Engineer: The target is the catalytic subunit of molybdopterin synthase, from bacteria.
Target sequence: MIRIKNTWIEITEAPLSVAAAYEFVVDETCGAVDLFVGTVRNQFEGKAVAALEYHGYAEMGEKVLQTLAERAFQQWNLGKIAIHHRLGLLHLTDISVVIAVSSPHRAESFEACRFIIEEIKKDVPIWKKEHFAEGEAAWKYTNPT
Starting binder, the first baseline: MSEEELRLEVFNFLIEVIKKSKEPGIRRNAARFFVNQLSKAEKEDRERLERELMESIKDPKLREEAKRWLEEFRRSQ

Structure prediction before any mutation:
């Protein structure tokens, strides 16, 4: 994991905590926190999904996520950022990703949080495999959430 | 590490995944991701990176897919 004063990046097989990410980014200079929580749905492209399996490379992925956080700090006035992604087999409703962003006022946290999740979809080497309720498992390119 | 250095490290990492992974779906994902990242590479590096990608692919089916993806990339530039 990467954890410094204003940034906590973690790619892990352990269950994610929304509360831990929130508490990390709370800061007395910030009046807003925005959260994105990605979860496992029961459907993909009209097929019932039983589970998702996330595959990725934690060390490389964390380096990429760190540069993404640095870009967000350069673009907006932010307090702190937490970006956590889970790997391995996840069941329905399990949390796959948590993004927490704090800022003095709400506009920056909304914008930065949106930016981070959209860039994760493009730039992070984490891939998912759907395990359908009926039929074969399949790898789905570029959609970690 | 600079953003440029990290980008090149990501490309090199993906080549190793394509060469070494025993899971066909992972090799395909790495190859597709590699092509999607080419727009971020410096223009002078792109021909070398495309060649390295094609040389890393052993599966004929994946090689044909990658050729199509590279054509699509070139047309979008």
Everything said here about structure and binding is computed; none of these binders has been made or tested in a laboratory. The first mutant carries two substitutions in the binder, V10→A in helix 1 and A30→S in helix 2. How does it fare?

Analyst: It is predicted to bind much worse, so the baseline stands. In the baseline, the binder's V10 rests against the target's M60, while A30 only grazes the target's W127. The mutant yields no pose reliable enough to read contacts from. Alanine is smaller than valine and probably fills the space beside M60 less well, but the two changes came together and their effects can't be separated.

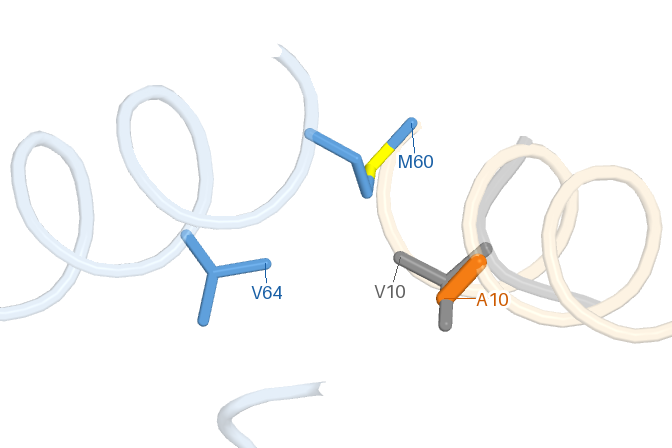
Close-up of V10→A near the target's M60 and V64, with the old side chain in gray, the new one in orange and the target's residues in blue. Throughout, dashed lines are the polar contacts of just the one model drawn; the text follows the consensus of the predictions, so the two can differ.

Engineer: The next mutant pairs V10→P in helix 1 with F33→R in helix 2. What does F33 do beforehand?

Analyst: The modelled interface deteriorates badly, and the baseline is kept. Beforehand, the binder's F33 lies against five target residues, D123, V124, P125, W127 and Y141, and V10 touches M60. Again the model gives no dependable pose. Proline tends to disrupt a helix, and arginine brings charge to a largely nonpolar contact; either could plausibly be responsible.

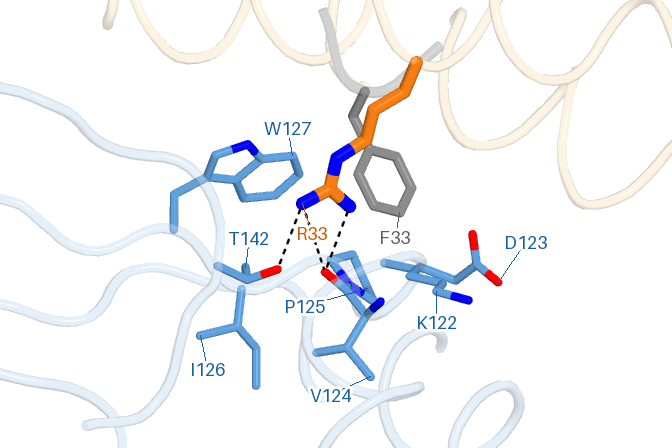
Close-up of F33→R, with the target's D123, V124, P125 and W127 among the residues drawn.

Engineer: Now L6→V and V10→L, both in helix 1. One side chain gets shorter and the other longer. Does that exchange matter?

Analyst: This mutant is predicted to bind better, and both substitutions are carried forward. V6 keeps all the contacts L6 had, with the target's K63, V64 and T67. L10 holds on to M60 and adds P125, and the neighboring binder residue E9 now also packs against K63. The longer leucine presumably reaches more nonpolar surface, though the pair can't be split here.

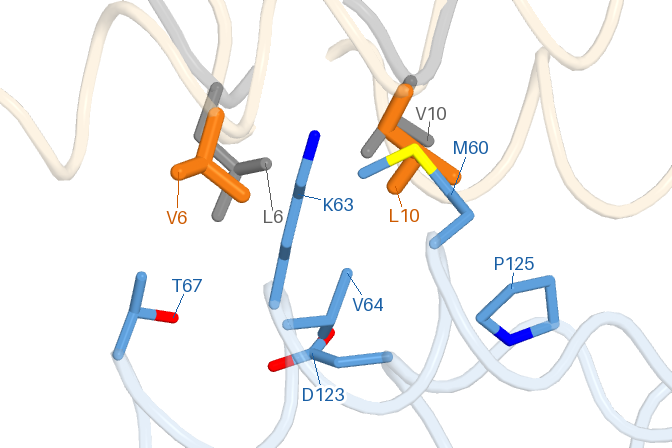
Close-up of L6→V and V10→L beside the target's M60, K63, V64, T67 and P125.

Engineer: From that new baseline, V6→F in helix 1 is joined by R32→L in helix 2. What is the effect?

Analyst: Predicted binding diminishes sharply, so neither substitution is kept. F6 still touches K63, V64 and T67, but R32, which had packed against the target's Y141, becomes a leucine that scarcely meets it. Contacts also vanish elsewhere: E9 with K63, L10 with P125, and E23 with W139. Phenylalanine's bulk may push its neighbors out of place, but the loss at position 32 could contribute as well.

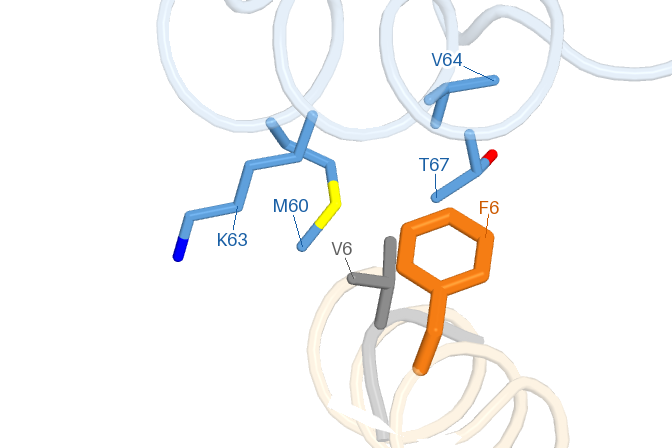
Close-up of V6→F beside the target's M60, K63, V64 and T67.

Engineer: Next come F13→H in helix 1 and S21→Q in the loop between the first two helices. Does the binder lose anything by giving up an aromatic phenylalanine?

Analyst: The substitutions are together predicted to boost binding, and both join the baseline. H13 keeps the contacts F13 made with the target's Y57 and M60. S21 had no steady partner, whereas Q21 hydrogen-bonds to Y57. Histidine is also aromatic, but more polar, which may suit a site beside a tyrosine. Which substitution matters more is unresolved.

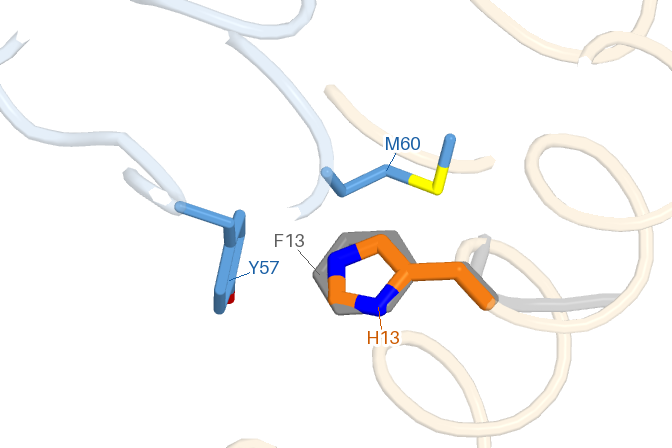
Close-up of F13→H beside the target's Y57 and M60.

Engineer: The same loop is changed again, with Q21→E and E23→P. What was E23 doing?

Analyst: The mutant is predicted to bind worse, and the baseline stays. E23 had formed a salt bridge, a pairing of opposite charges, with the target's K129, and it also hydrogen-bonded to and packed against W139. P23 has no steady contact, and E21 barely meets Y57. In helix 2, I26 loses W127 and Q37 loses its hydrogen bond to D123. Proline can't replace glutamate's negative charge, a likely part of the cost, although E21 may add to it.

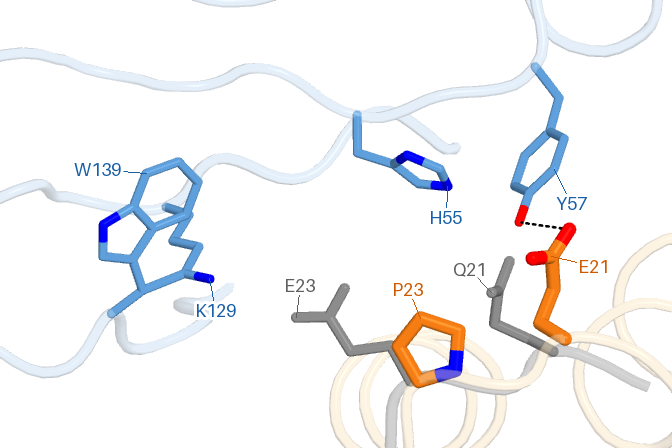
Close-up of Q21→E and E23→P near the target's H55, Y57, K129 and W139.

Engineer: Here is a lone substitution, I26→P, near the start of helix 2. What happens to the contacts there?

Analyst: The modelled interface deteriorates, and this time the effect belongs to one substitution. I26 had touched the target's H55, W127 and W139; P26 retains only W139. L14 also loses W127, while E23 loses its salt bridge with K129 and its hydrogen bond to W139. Proline is a poor fit for most helix positions and offers less nonpolar surface than isoleucine, so the result is unsurprising. The baseline is unchanged.

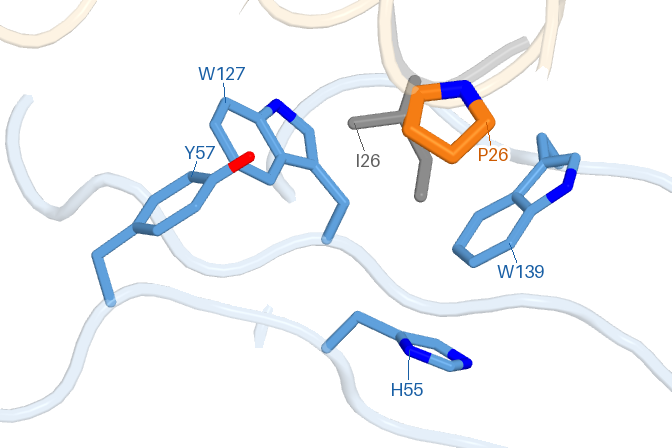
Close-up of I26→P near the target's H55, Y57, W127 and W139.

Engineer: Now V6→T in helix 1 and E23→Q in the loop. Both are close in size to what they replace. Is that enough?

Analyst: No, binding is predicted to diminish, and neither is adopted. T6 still lies against K63, V64 and T67, so contacts alone show no fault there. Q23 loses the salt bridge with K129 and the hydrogen bond to W139, which it now only brushes. I26 loses W127 too. Glutamine is neutral, so it can't pair with the lysine's charge; threonine's added polarity may also count.

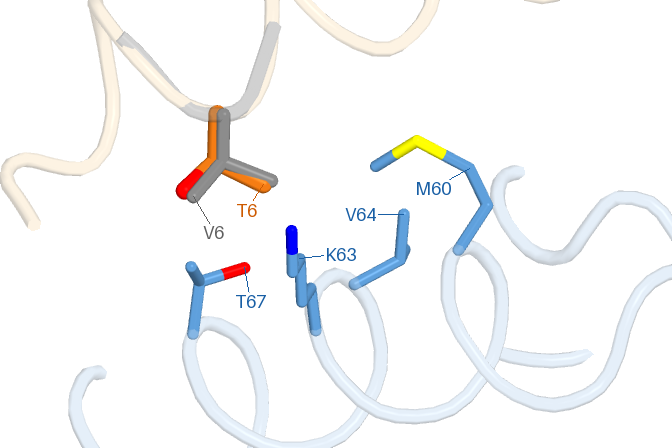
Close-up of V6→T beside the target's M60, K63, V64 and T67.

Engineer: Two conservative changes in helix 1 follow, E3→D and V6→I. Does either disturb the interface?

Analyst: The mutant is predicted to bind far worse, and the baseline holds. E3 had packed against the target's R71. The shorter D3 instead sits near E70, another negative charge, which is probably unfavorable. I6 keeps K63 and T67 but not V64. In helix 2, I26 loses W127 and Q37 its hydrogen bond to D123. The contacts don't show which substitution weighs more.

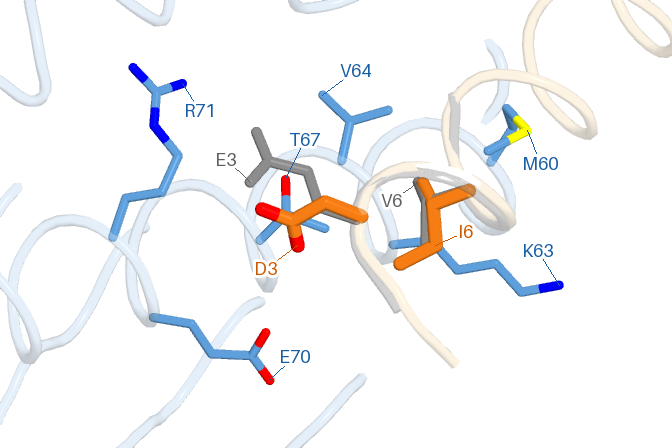
Close-up of E3→D and V6→I, with the target's K63, V64, T67, E70 and R71 among the residues drawn.

Engineer: What about L10→I in helix 1 together with N36→L in helix 2? Isoleucine has the same number of atoms as leucine.

Analyst: Even so, the mutant is predicted to bind far worse and is set aside. L10 had touched the target's M60 and P125; I10 touches M60 and V64, giving up P125. N36 had only grazed Y141, and L36 has no steady contact. I26 again loses W127, and Q37 loses D123. Isoleucine branches closer to the backbone, so its different shape may fit less well, but N36→L clouds the verdict.

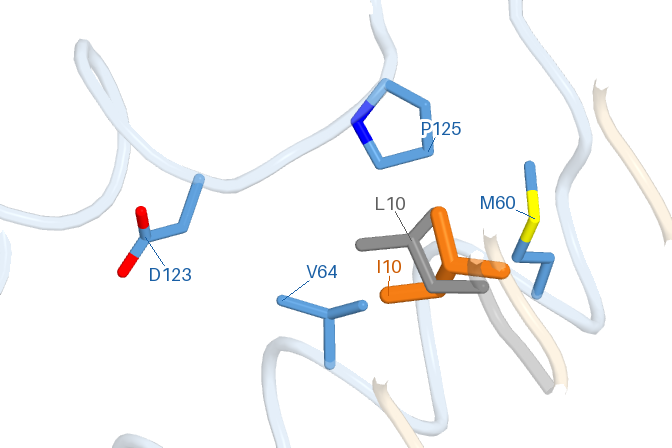
Close-up of L10→I near the target's M60, V64, D123 and P125.

Engineer: The next pair is V17→E, near the end of helix 1, and E23→Y in the loop. Can tyrosine make use of W139?

Analyst: Not in this model: predicted binding falls steeply, and the baseline remains. Y23 finds no steady partner, so the contacts with K129 and W139 disappear. E17 still packs against the target's Y57, as V17 did. I26 and Q37 lose W127 and D123 respectively. Losing the negative charge opposite K129 is one likely cost, while a charged residue at 17 may be another.

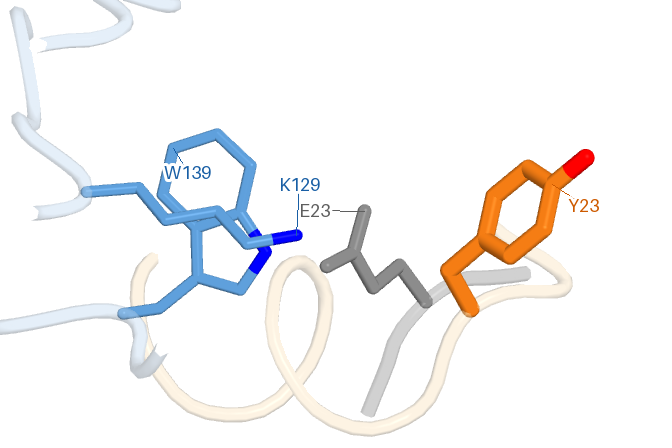
Close-up of E23→Y near the target's K129 and W139.

Engineer: L10→I returns, now paired with V17→L, both in helix 1. What changes around them?

Analyst: The modelled interface deteriorates greatly, and neither is kept. I10 again trades P125 for V64. L17 leaves Y57 and packs against W127, where L14 used to be; L14 moves to M60. Meanwhile V6 loses V64 and E9 loses M60. The larger leucine at 17 may crowd its neighbors, though position 10 changed too.

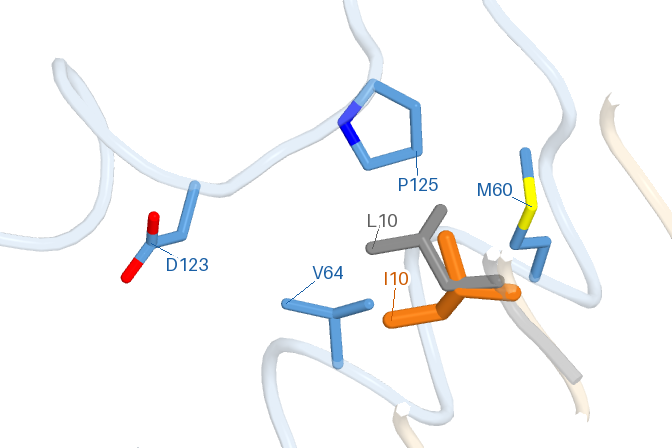
Close-up of L10→I near the target's M60, V64, D123 and P125.

Engineer: V6→L stands alone in this mutant. It restores the starting residue at 6 while the rest of the baseline stays. Does it matter?

Analyst: It does: the mutant is predicted to bind worse, so V6 is retained. L6 keeps K63 and V64 but drops T67. E9 loses its packing on K63, L10 loses P125, and I26 loses W127. With nothing else altered, the result favors valine at this position in this context, perhaps because leucine is slightly too large.

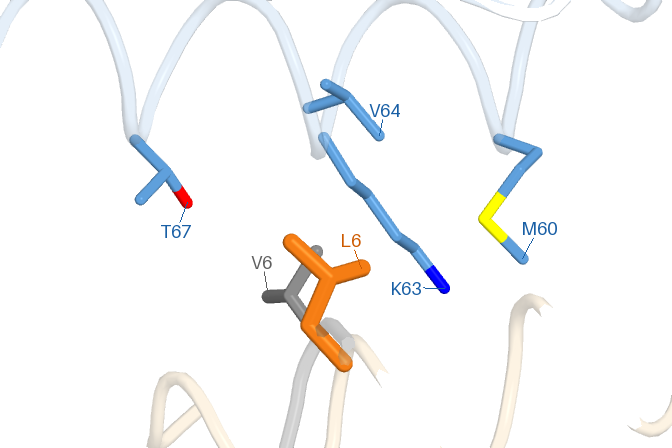
Close-up of V6→L beside the target's M60, K63, V64 and T67.

Engineer: Another single substitution, F33→L, in helix 2. F33 has the broadest set of contacts so far. What does a smaller, non-aromatic side chain do?

Analyst: It is predicted to improve binding, and L33 enters the baseline. The contacts don't explain why: L33 keeps D123, P125 and W127 but gives up V124 and Y141, while L14 loses W127 and E23 loses its salt bridge with K129. Leucine is still nonpolar, and its smaller size may relieve crowding, but that is only a guess.

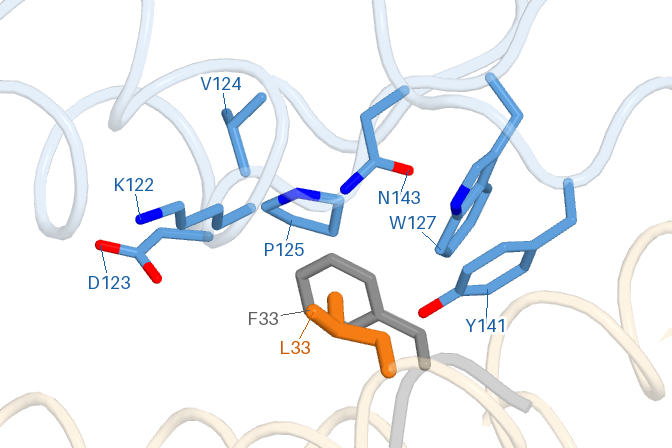
Close-up of F33→L, with the target's D123, V124, P125, W127 and Y141 among the residues drawn.

Engineer: Two positions without steady target contacts come next, N12→A in helix 1 and R63→Y in helix 4. Do they register at all?

Analyst: Predicted binding is essentially unchanged, and the baseline stays. Neither new side chain meets the target. The one loss is elsewhere, a hydrogen bond from N29 to the backbone of the target's K140. Distance from the interface probably explains the small effect.

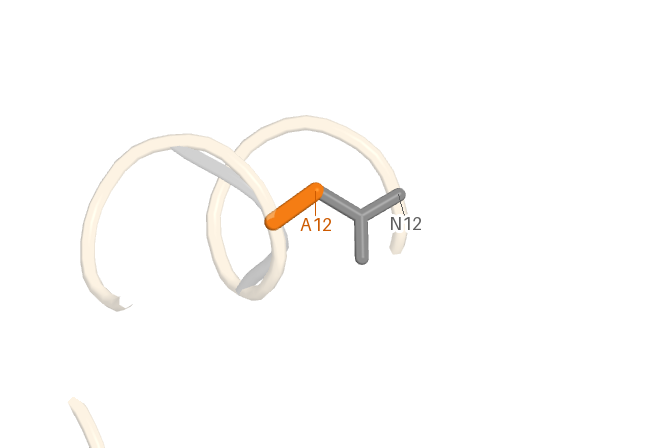
Close-up of N12→A, with no target residue close enough to be drawn.

Engineer: And L70→I, also in helix 4?

Analyst: This too is predicted to bind about as well as the baseline, which is kept. Neither L70 nor I70 has a steady target contact. The N29 hydrogen bond to K140's backbone is lost again, without a noticeable penalty.

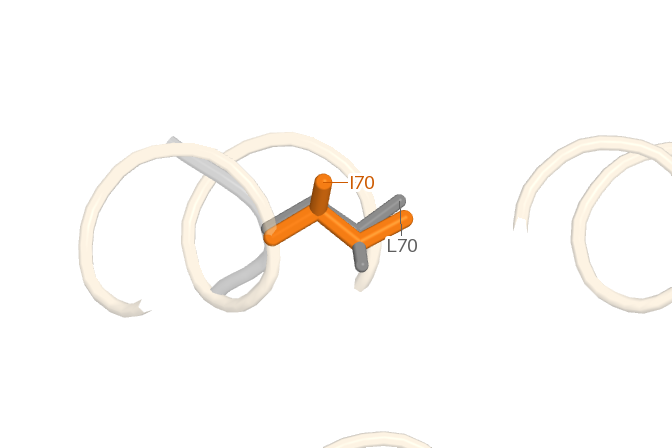
Close-up of L70→I, with no target residue close enough to be drawn.

Engineer: This mutant introduces two tryptophans, M1→W at the start of the chain and V17→W in helix 1. Do they gain contacts?

Analyst: They do, yet the mutant is predicted to bind far worse and is rejected. W1 packs against the target's I2, K63 and Q66, where M1 barely met K63 and E70. W17 packs on G56, Y57 and W127 and hydrogen-bonds to Y57. In exchange, Q21 loses its hydrogen bond to Y57, and I26 loses H55 and W127. Tryptophan's bulk may displace these neighbors.

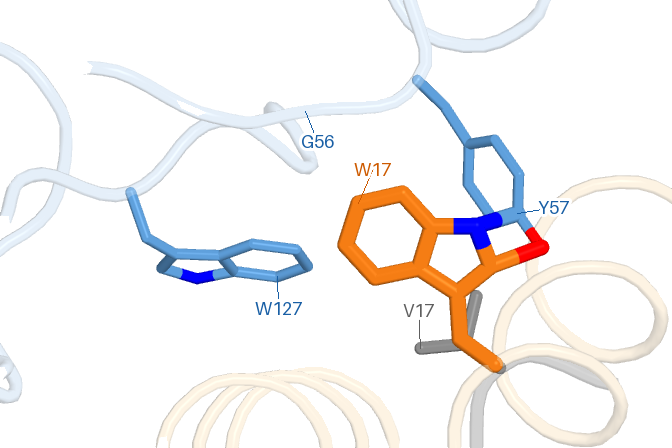
Close-up of V17→W beside the target's G56, Y57 and W127.

Engineer: Which design is the overall best, then?

Analyst: The baseline that gained F33→L. It carries L6→V, V10→L, F13→H, S21→Q and F33→L, and is predicted to bind far better than the starting design.
Final binder: MSEEEVRLELFNHLIEVIKKQKEPGIRRNAARLFVNQLSKAEKEDRERLERELMESIKDPKLREEAKRWLEEFRRSQ

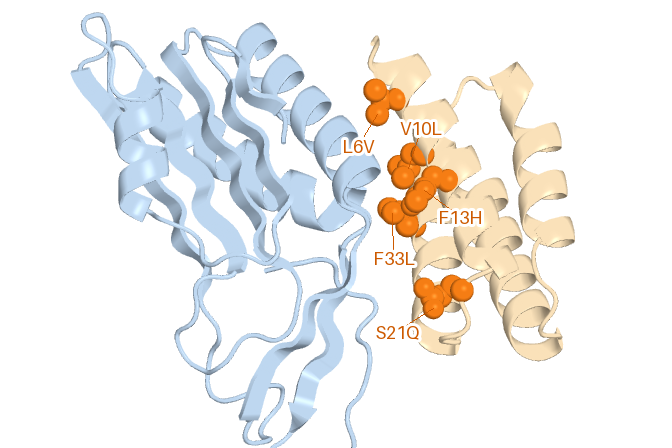
The whole final complex, with the target in pale blue, the binder in pale orange and the side chains that differ from the start as orange spheres.

Engineer: What does this target want from a binder?

Analyst: The predictions favor a fitted nonpolar core ringed by matched polar contacts. In helix 1, position 6 favors valine beside K63, V64 and T67: leucine alone does worse, and phenylalanine, threonine and isoleucine do worse in pairs. Position 10 favors leucine against M60, V64 and P125; alanine, proline and isoleucine all appear in poorer mutants, though never alone. Valine at 17 suits Y57, while glutamate, leucine and tryptophan come with large predicted losses, again in pairs.

In helix 2, I26 should stay nonpolar and helix-friendly against H55, W127 and W139, and proline should be avoided. Position 33 favors leucine over phenylalanine beside D123, P125 and W127. H13 and Q21 both serve Y57, but their benefit is established only jointly.

Around this core, charge should match. E3 pairs with R71, E9 with K63, and K40 with E119 and D123, although K40 also sits near R71's like charge. Q37 and N36 add hydrogen bonds to the target's K122 backbone, D123 and Y141. E23 is less certain: its replacements accompany losses, yet the final model shows no steady contact for it. Above all, more contacts don't guarantee better predicted binding, as the tryptophan pair and F33→L both show.